User: Here is a starting minibinder: SLNMAEKVEKVKKIVKRVMRKLRKKVKGKDADRLERLIELLMLFFLRHGKDLSPEQAQRLRNKVREIMKKYGISEKDVEEALDELFGGTQKIIQ
Its target is the late competence development protein ComFB from Marinospirillum: MVTENVHNYYETELKSLINTDPRLRGKSSDYVEDVICLTLNQLPSFYVRFDVDATAYMAEDDIISIQDRLKAALGEAIKQVDAYPHEPD

Predicted complex (target, then binder):
Amino acid sequence: MVTENVHNYYETELKSLINTDPRLRGKSSDYVEDVICLTLNQLPSFYVRFDVDATAYMAEDDIISIQDRLKAALGEAIKQVDAYPHEPD
Amino acid sequence: SLNMAEKVEKVKKIVKRVMRKLRKKVKGKDADRLERLIELLMLFFLRHGKDLSPEQAQRLRNKVREIMKKYGISEKDVEEALDELFGGTQKIIQ
């Protein structure tokens, strides 16, 4: 069976962005997970098998626009979580 | 983690050092766009480099080469930049 490498390209890129974003430094795992969900739900599906092959064949405009869309979606997600924090159960 | 953030900053420094040389030939918005593209691709290499086959690594290197050539950079300068970018980043991955 298949532990296939089919995954969402945006998820991989978001993990990298979050690891270096100072706005998420020191935040709880609940906060970060809420931000991740809200970010990814703003983005279209982009399923790939091999991230490097997808990137190598992208047009230059797509390489840039993917990062711009991701950063914008992350900013909106942070704004939303800050405005409407989840309450613990 | 702190280790990945430190590696990211080291890669960004390599990119800036290479771009200081290339900005002698590529100006303004074109140089800014080139730097963004190189940085994005080199950070991508940083994250995936341990898992790349030699063929995949070569395809990524070829992508960066093609981009630089589109900006009018000579073959000699392109190959020097590639050696510094990929050689320097590989040391960080290891």
How does the binder sit?

Model: Mainly on its second and third helices. From helix 2, L37, L40 and F44 cover a target surface that includes V52, T55, I63 and I64, while R33, R36 and R47 pair with acidic side chains. Helix 3 adds salt bridges to target D53 and E60. Every structure and binding effect described here is a computational prediction, not a measurement.

User: What do the binder substitutions R33N, L41S and K63I do to the strength of the complex?

Model: They are predicted to weaken it greatly, leaving no reliable pose. R33 paired with target E60 and D61, K63 hydrogen-bonded to the target backbone at A56 and M58, and L41 only grazed the surface. Losing two positive charges against an acidic face is a plausible cause.

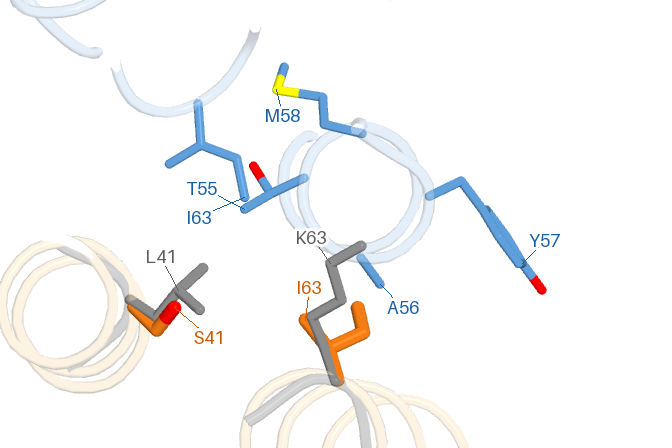
K63I and L41S overlaid on the earlier pose, with old side chains gray, new ones orange, and target T55, A56, M58 and I63 blue. Each close-up shows one of several predicted models, with close polar atoms joined by dashes; the discussion ignores those that don't recur across predictions.

User: Is the variant with R36H and I67T a weaker or stronger partner?

Model: Far weaker, the prediction suggests, and its placement is uncertain. R36 formed a salt bridge with target D68, and I67 rested against target E60. Histidine is shorter and mostly neutral, and threonine offers less nonpolar surface, so either could be responsible.

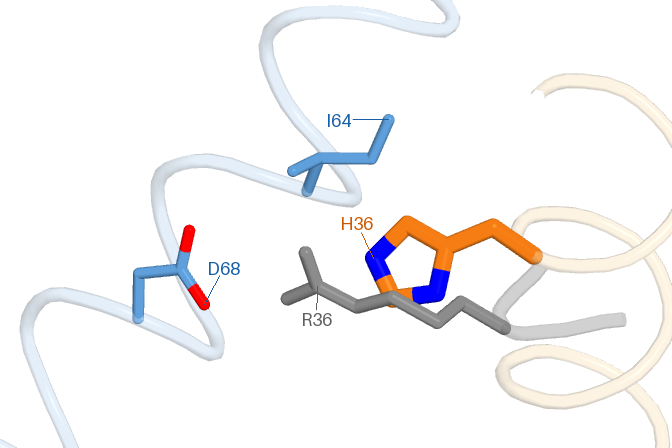
R36H beside target I64 and D68.

User: Tell me what P54E, R59K and Y71R do to affinity.

Model: They raise predicted affinity greatly, making this the incumbent, the design that subsequent substitutions build on. All sit in helix 3. Y71 hardly reached target E60, whereas R71 forms a salt bridge with it. K59 keeps the bridge to target D53, and position 54 has no lasting contact either way. Added positive charge near target E60 may explain the gain, though no substitution is isolated.

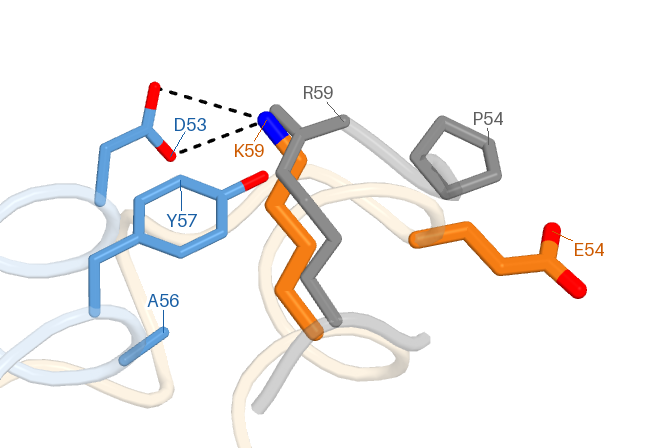
R59K and P54E with target D53, A56 and Y57.

User: Do L41T, H48T and R71H improve binding?

Model: No, predicted binding is much worse, with no dependable pose. L41 and H48 only brushed the target, while R71 paired with its E60. Histidine largely gives up that charge, and two branched threonines might also unsettle helix 2.

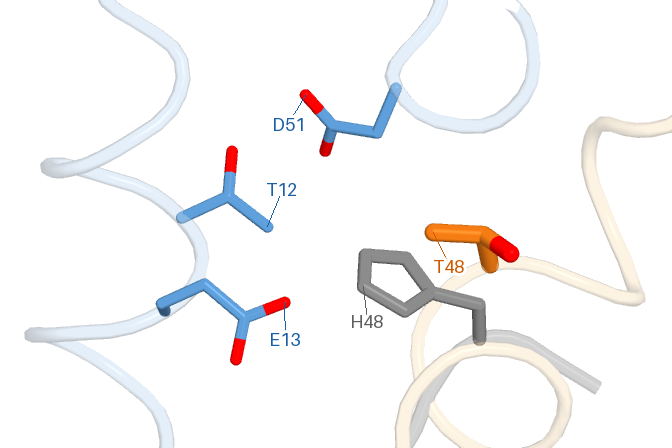
H48T near target T12, E13 and D51.

User: What do L37I, K63R and R71Y do to the strength of the complex?

Model: They weaken the modelled complex sharply. I37 loses leucine's contact with target I63, R63 moves a backbone hydrogen bond from target A56 to T55, and Y71 offers target E60 a hydrogen bond in place of a salt bridge. Binder F44 also slips off target E13. Poorer packing and lost charge may both contribute.

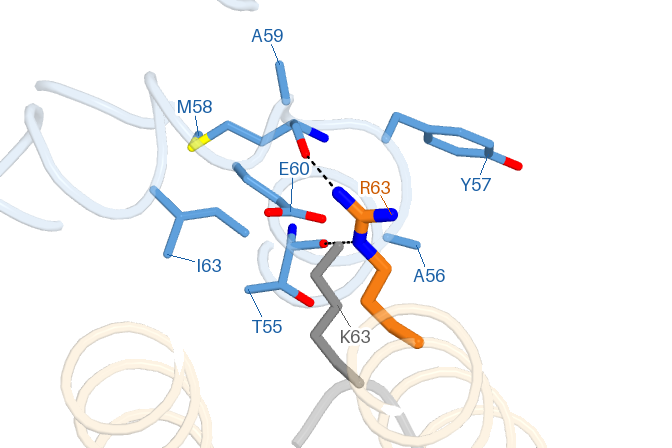
K63R with target T55, A56, M58 and E60.

User: Do R47I and K59Y make a weaker or stronger partner?

Model: A much weaker one, as computed, with no trustworthy placement. R47 paired with target E13 and K59 with target D53. Neither replacement can form a salt bridge, and both may be too bulky and nonpolar for these polar sites.

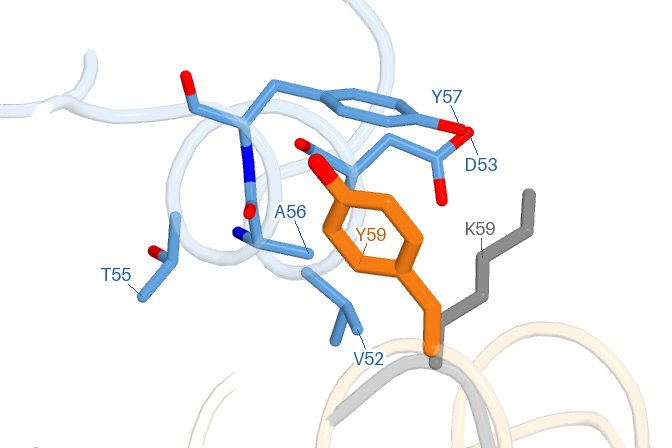
K59Y overlaid on the earlier pose, near target V52, D53 and Y57.

User: Tell me how F44H, K59R and V78A affect affinity.

Model: They leave predicted affinity about the same, and the incumbent stays. H44 keeps phenylalanine's packing against target D51, V52 and T55, and adds hydrogen bonds to target E13, T55 and the D51 backbone. R59 still pairs with target D53, while position 78, in helix 4, makes no stable contact. A polar ring seems acceptable at 44.

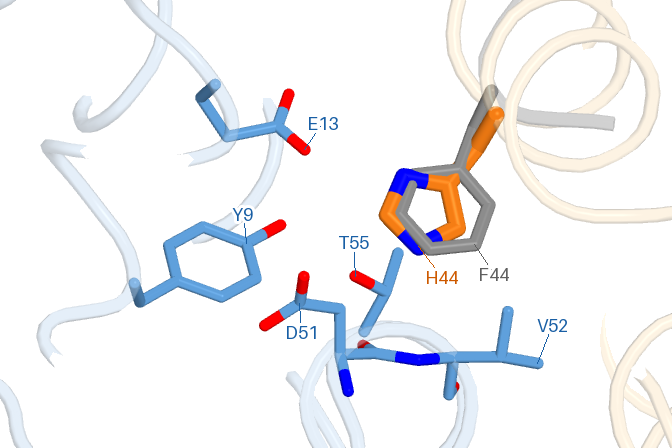
F44H among target Y9, E13, D51, V52 and T55.

User: Do K25L and R33K improve binding?

Model: No, they are predicted to be roughly neutral and are not kept. K33 reproduces arginine's bridges to target E60 and D61 and its packing against target I64, suggesting that either long, positive side chain serves. Position 25, in helix 1, stays out of the interface.

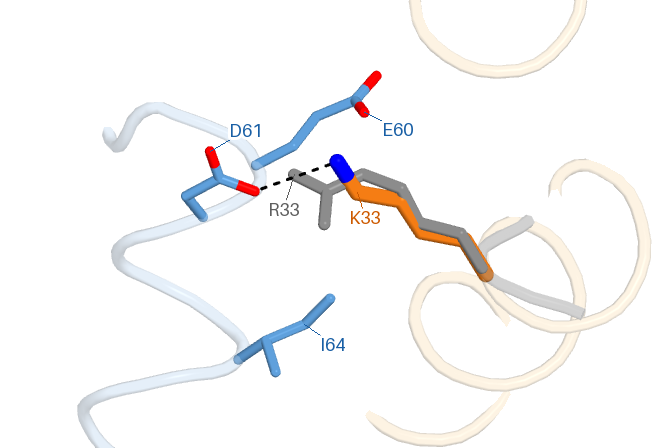
R33K with target E60, D61 and I64.

User: What happens to the strength of the complex with R36W and L37A?

Model: It is expected to fall steeply, and no clear pose emerges. Tryptophan cannot replace R36's salt bridge to target D68. Alanine is probably too small to cover target E60, I63 and I64 as L37 did.

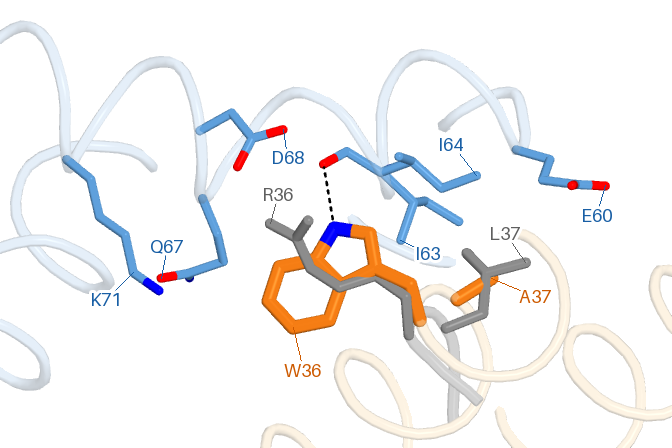
L37A and R36W facing target E60, I63, I64 and D68.

User: Is the variant with R33Y and K63F a weaker or stronger partner?

Model: Far weaker, by prediction, with its position unresolved. Neutral rings replace the charge facing target E60 and D61 and the amine that bonded to the target backbone. Phenylalanine's side chain cannot donate those hydrogen bonds, which may be part of the cost.

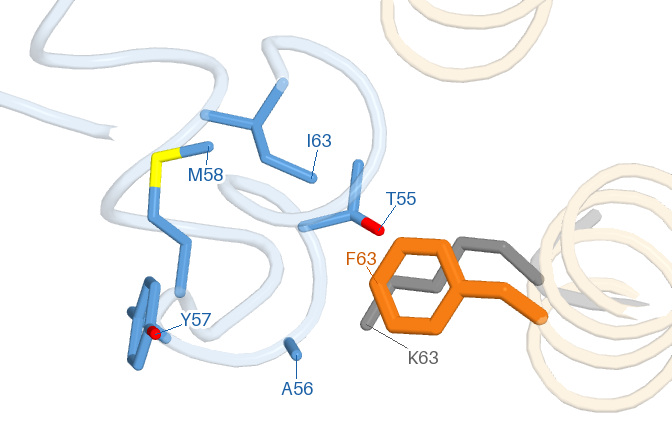
K63F beside target T55, A56, Y57 and M58.

User: Tell me what L40R, F44D and L52Y do to affinity.

Model: They lower computed affinity greatly. D44 gives up the ring's packing and puts a negative charge near target E13, which probably repels it. R40 pairs with that glutamate but leaves target I64 and Q67, and binder R36 loses its bridge to target D68. In the binder's loop, Y52 still lies against target V52.

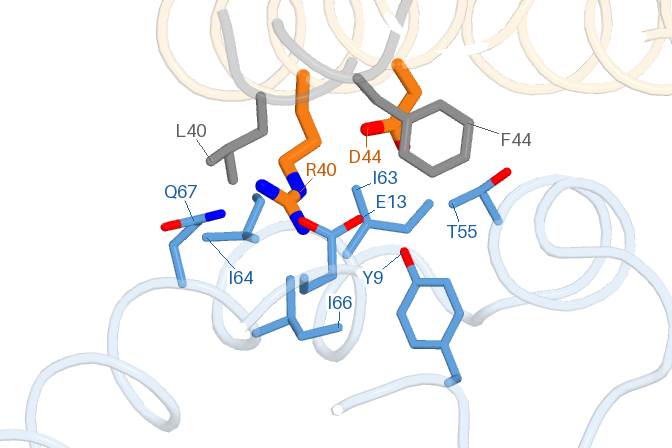
L40R and F44D with target E13, T55, I63, I64 and Q67.

User: Do R47N and K76E improve binding?

Model: Yes, predicted binding improves, and this becomes the incumbent. N47 stays against target S16 but drops arginine's bridge to target E13. Position 76, in helix 4, has no persistent contact before or after. Binder H48 now meets target T12, and K59 adds packing against target D53. The interface may settle more snugly, but the contacts do not clearly explain the gain.

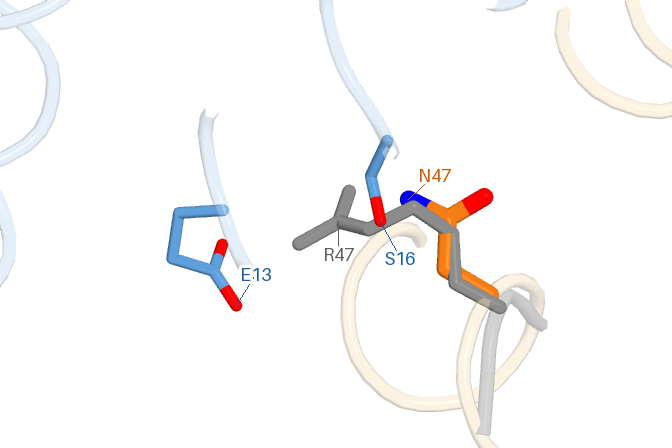
R47N beside target E13 and S16.

User: What do N47Y and I67F do to the strength of the complex?

Model: They weaken it greatly in the prediction. Y47 still touches target S16, and F67 reaches target I63 as well as E60. However, binder L40 loses target I63 and I64, so the larger rings may be prying helix 2 from that hydrophobic patch.

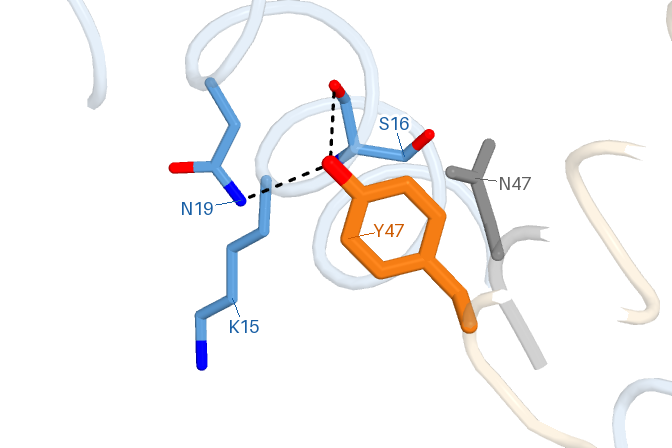
N47Y near target K15, S16 and N19.

User: Do F44I and K63M make a weaker or stronger partner?

Model: Weaker, the modelling suggests. F44 spanned target Y9, E13, D51, V52 and T55, of which I44 reaches only T55. M63 lies against target T55 and A56 without lysine's backbone hydrogen bonds. New hydrogen bonds from binder R36 and H48 apparently fail to compensate.

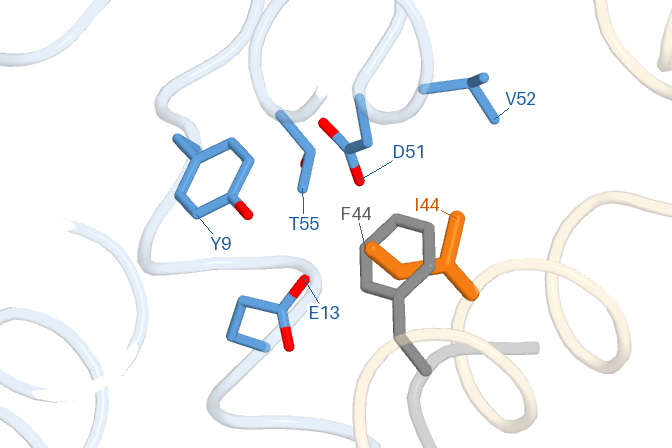
F44I among target Y9, E13, D51, V52 and T55.

User: Tell me how L41Y and N47H affect affinity.

Model: They lower expected affinity sharply, leaving no credible pose. L41 only skimmed target T55 and I63, and there may be too little room for tyrosine. Histidine also adds bulk where N47 met target S16, so the cause remains uncertain.

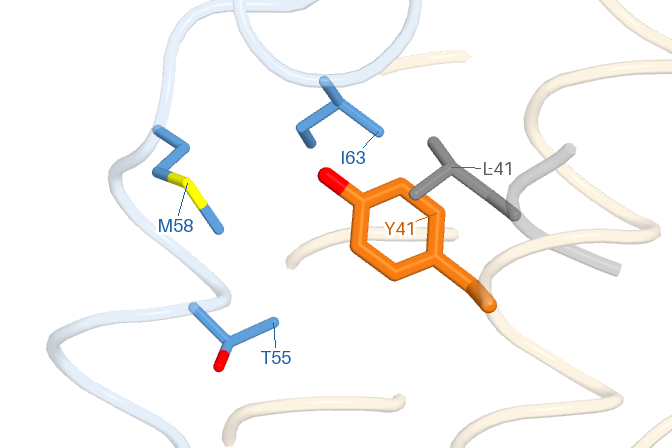
L41Y with target T55, M58 and I63.

User: Do L40M and K70R improve binding?

Model: No, they make predicted binding much worse. M40 keeps target I64 and Q67 but loses I63, while R70 preserves the bridge to target E60. Binder H48 changes partners, and Q56 and K59 lose packing. Leucine's branched shape may matter, though these modest shifts hardly explain so large a drop.

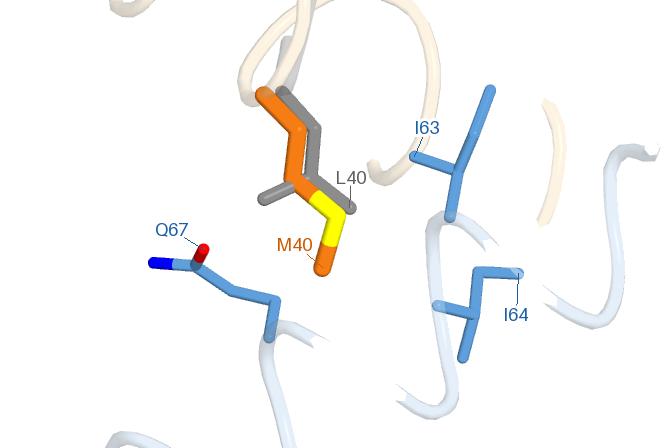
L40M against target I63, I64 and Q67.

User: What do A5I and R71K do to the strength of the complex?

Model: Nothing notable is predicted, so the incumbent stands. In helix 1, I5 rests against target T20, which alanine scarcely reached. K71 keeps the charge but loses the steady bridge to target E60. Either the changes offset each other, or a nearby positive charge is enough.

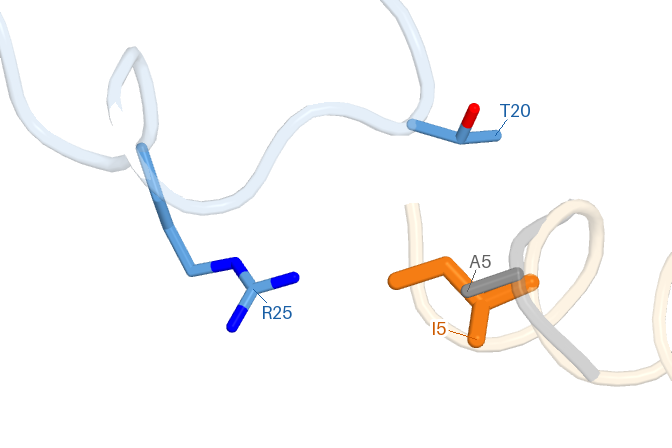
A5I with target T20 and R25.

User: Which design is best overall?

Model: The one carrying P54E, R59K and Y71R together with R47N and K76E. It is predicted to bind far better than the start, with a confidently modelled interface.

Its sequence is: SLNMAEKVEKVKKIVKRVMRKLRKKVKGKDADRLERLIELLMLFFLNHGKDLSEEQAQKLRNKVREIMKKRGISEEDVEEALDELFGGTQKIIQ

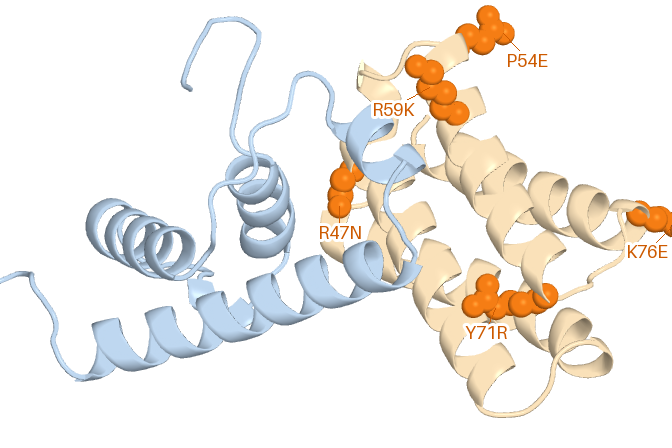
The whole final complex, with the target pale blue, the binder pale orange, and side chains that differ from the start as orange spheres.

User: What does this target want from a binder?

Model: The predictions favor a closely fitted nonpolar centre bordered by positive charge, although every trial combined substitutions, so individual roles are inferred. On binder helix 2, they favor leucines at 37 and 40 over target I63 and I64, and a ring at 44, phenylalanine or histidine, against target D51, V52 and T55.

Around that centre, they favor arginine or lysine at 33 for target E60 and D61, and at 59 for target D53. R36 suits target D68, K63 suits the target backbone at A56 and M58, and K70 with a positive residue at 71 suits target E60. Not every salt bridge is needed, since the best design has a small, neutral asparagine at 47.

The predictions argue against removing those bordering charges, placing an acid at 44, or putting rings at 41, 47 or 67. Even conservative swaps at 37 and 40 deserve caution, as both appeared in variants predicted to bind far worse.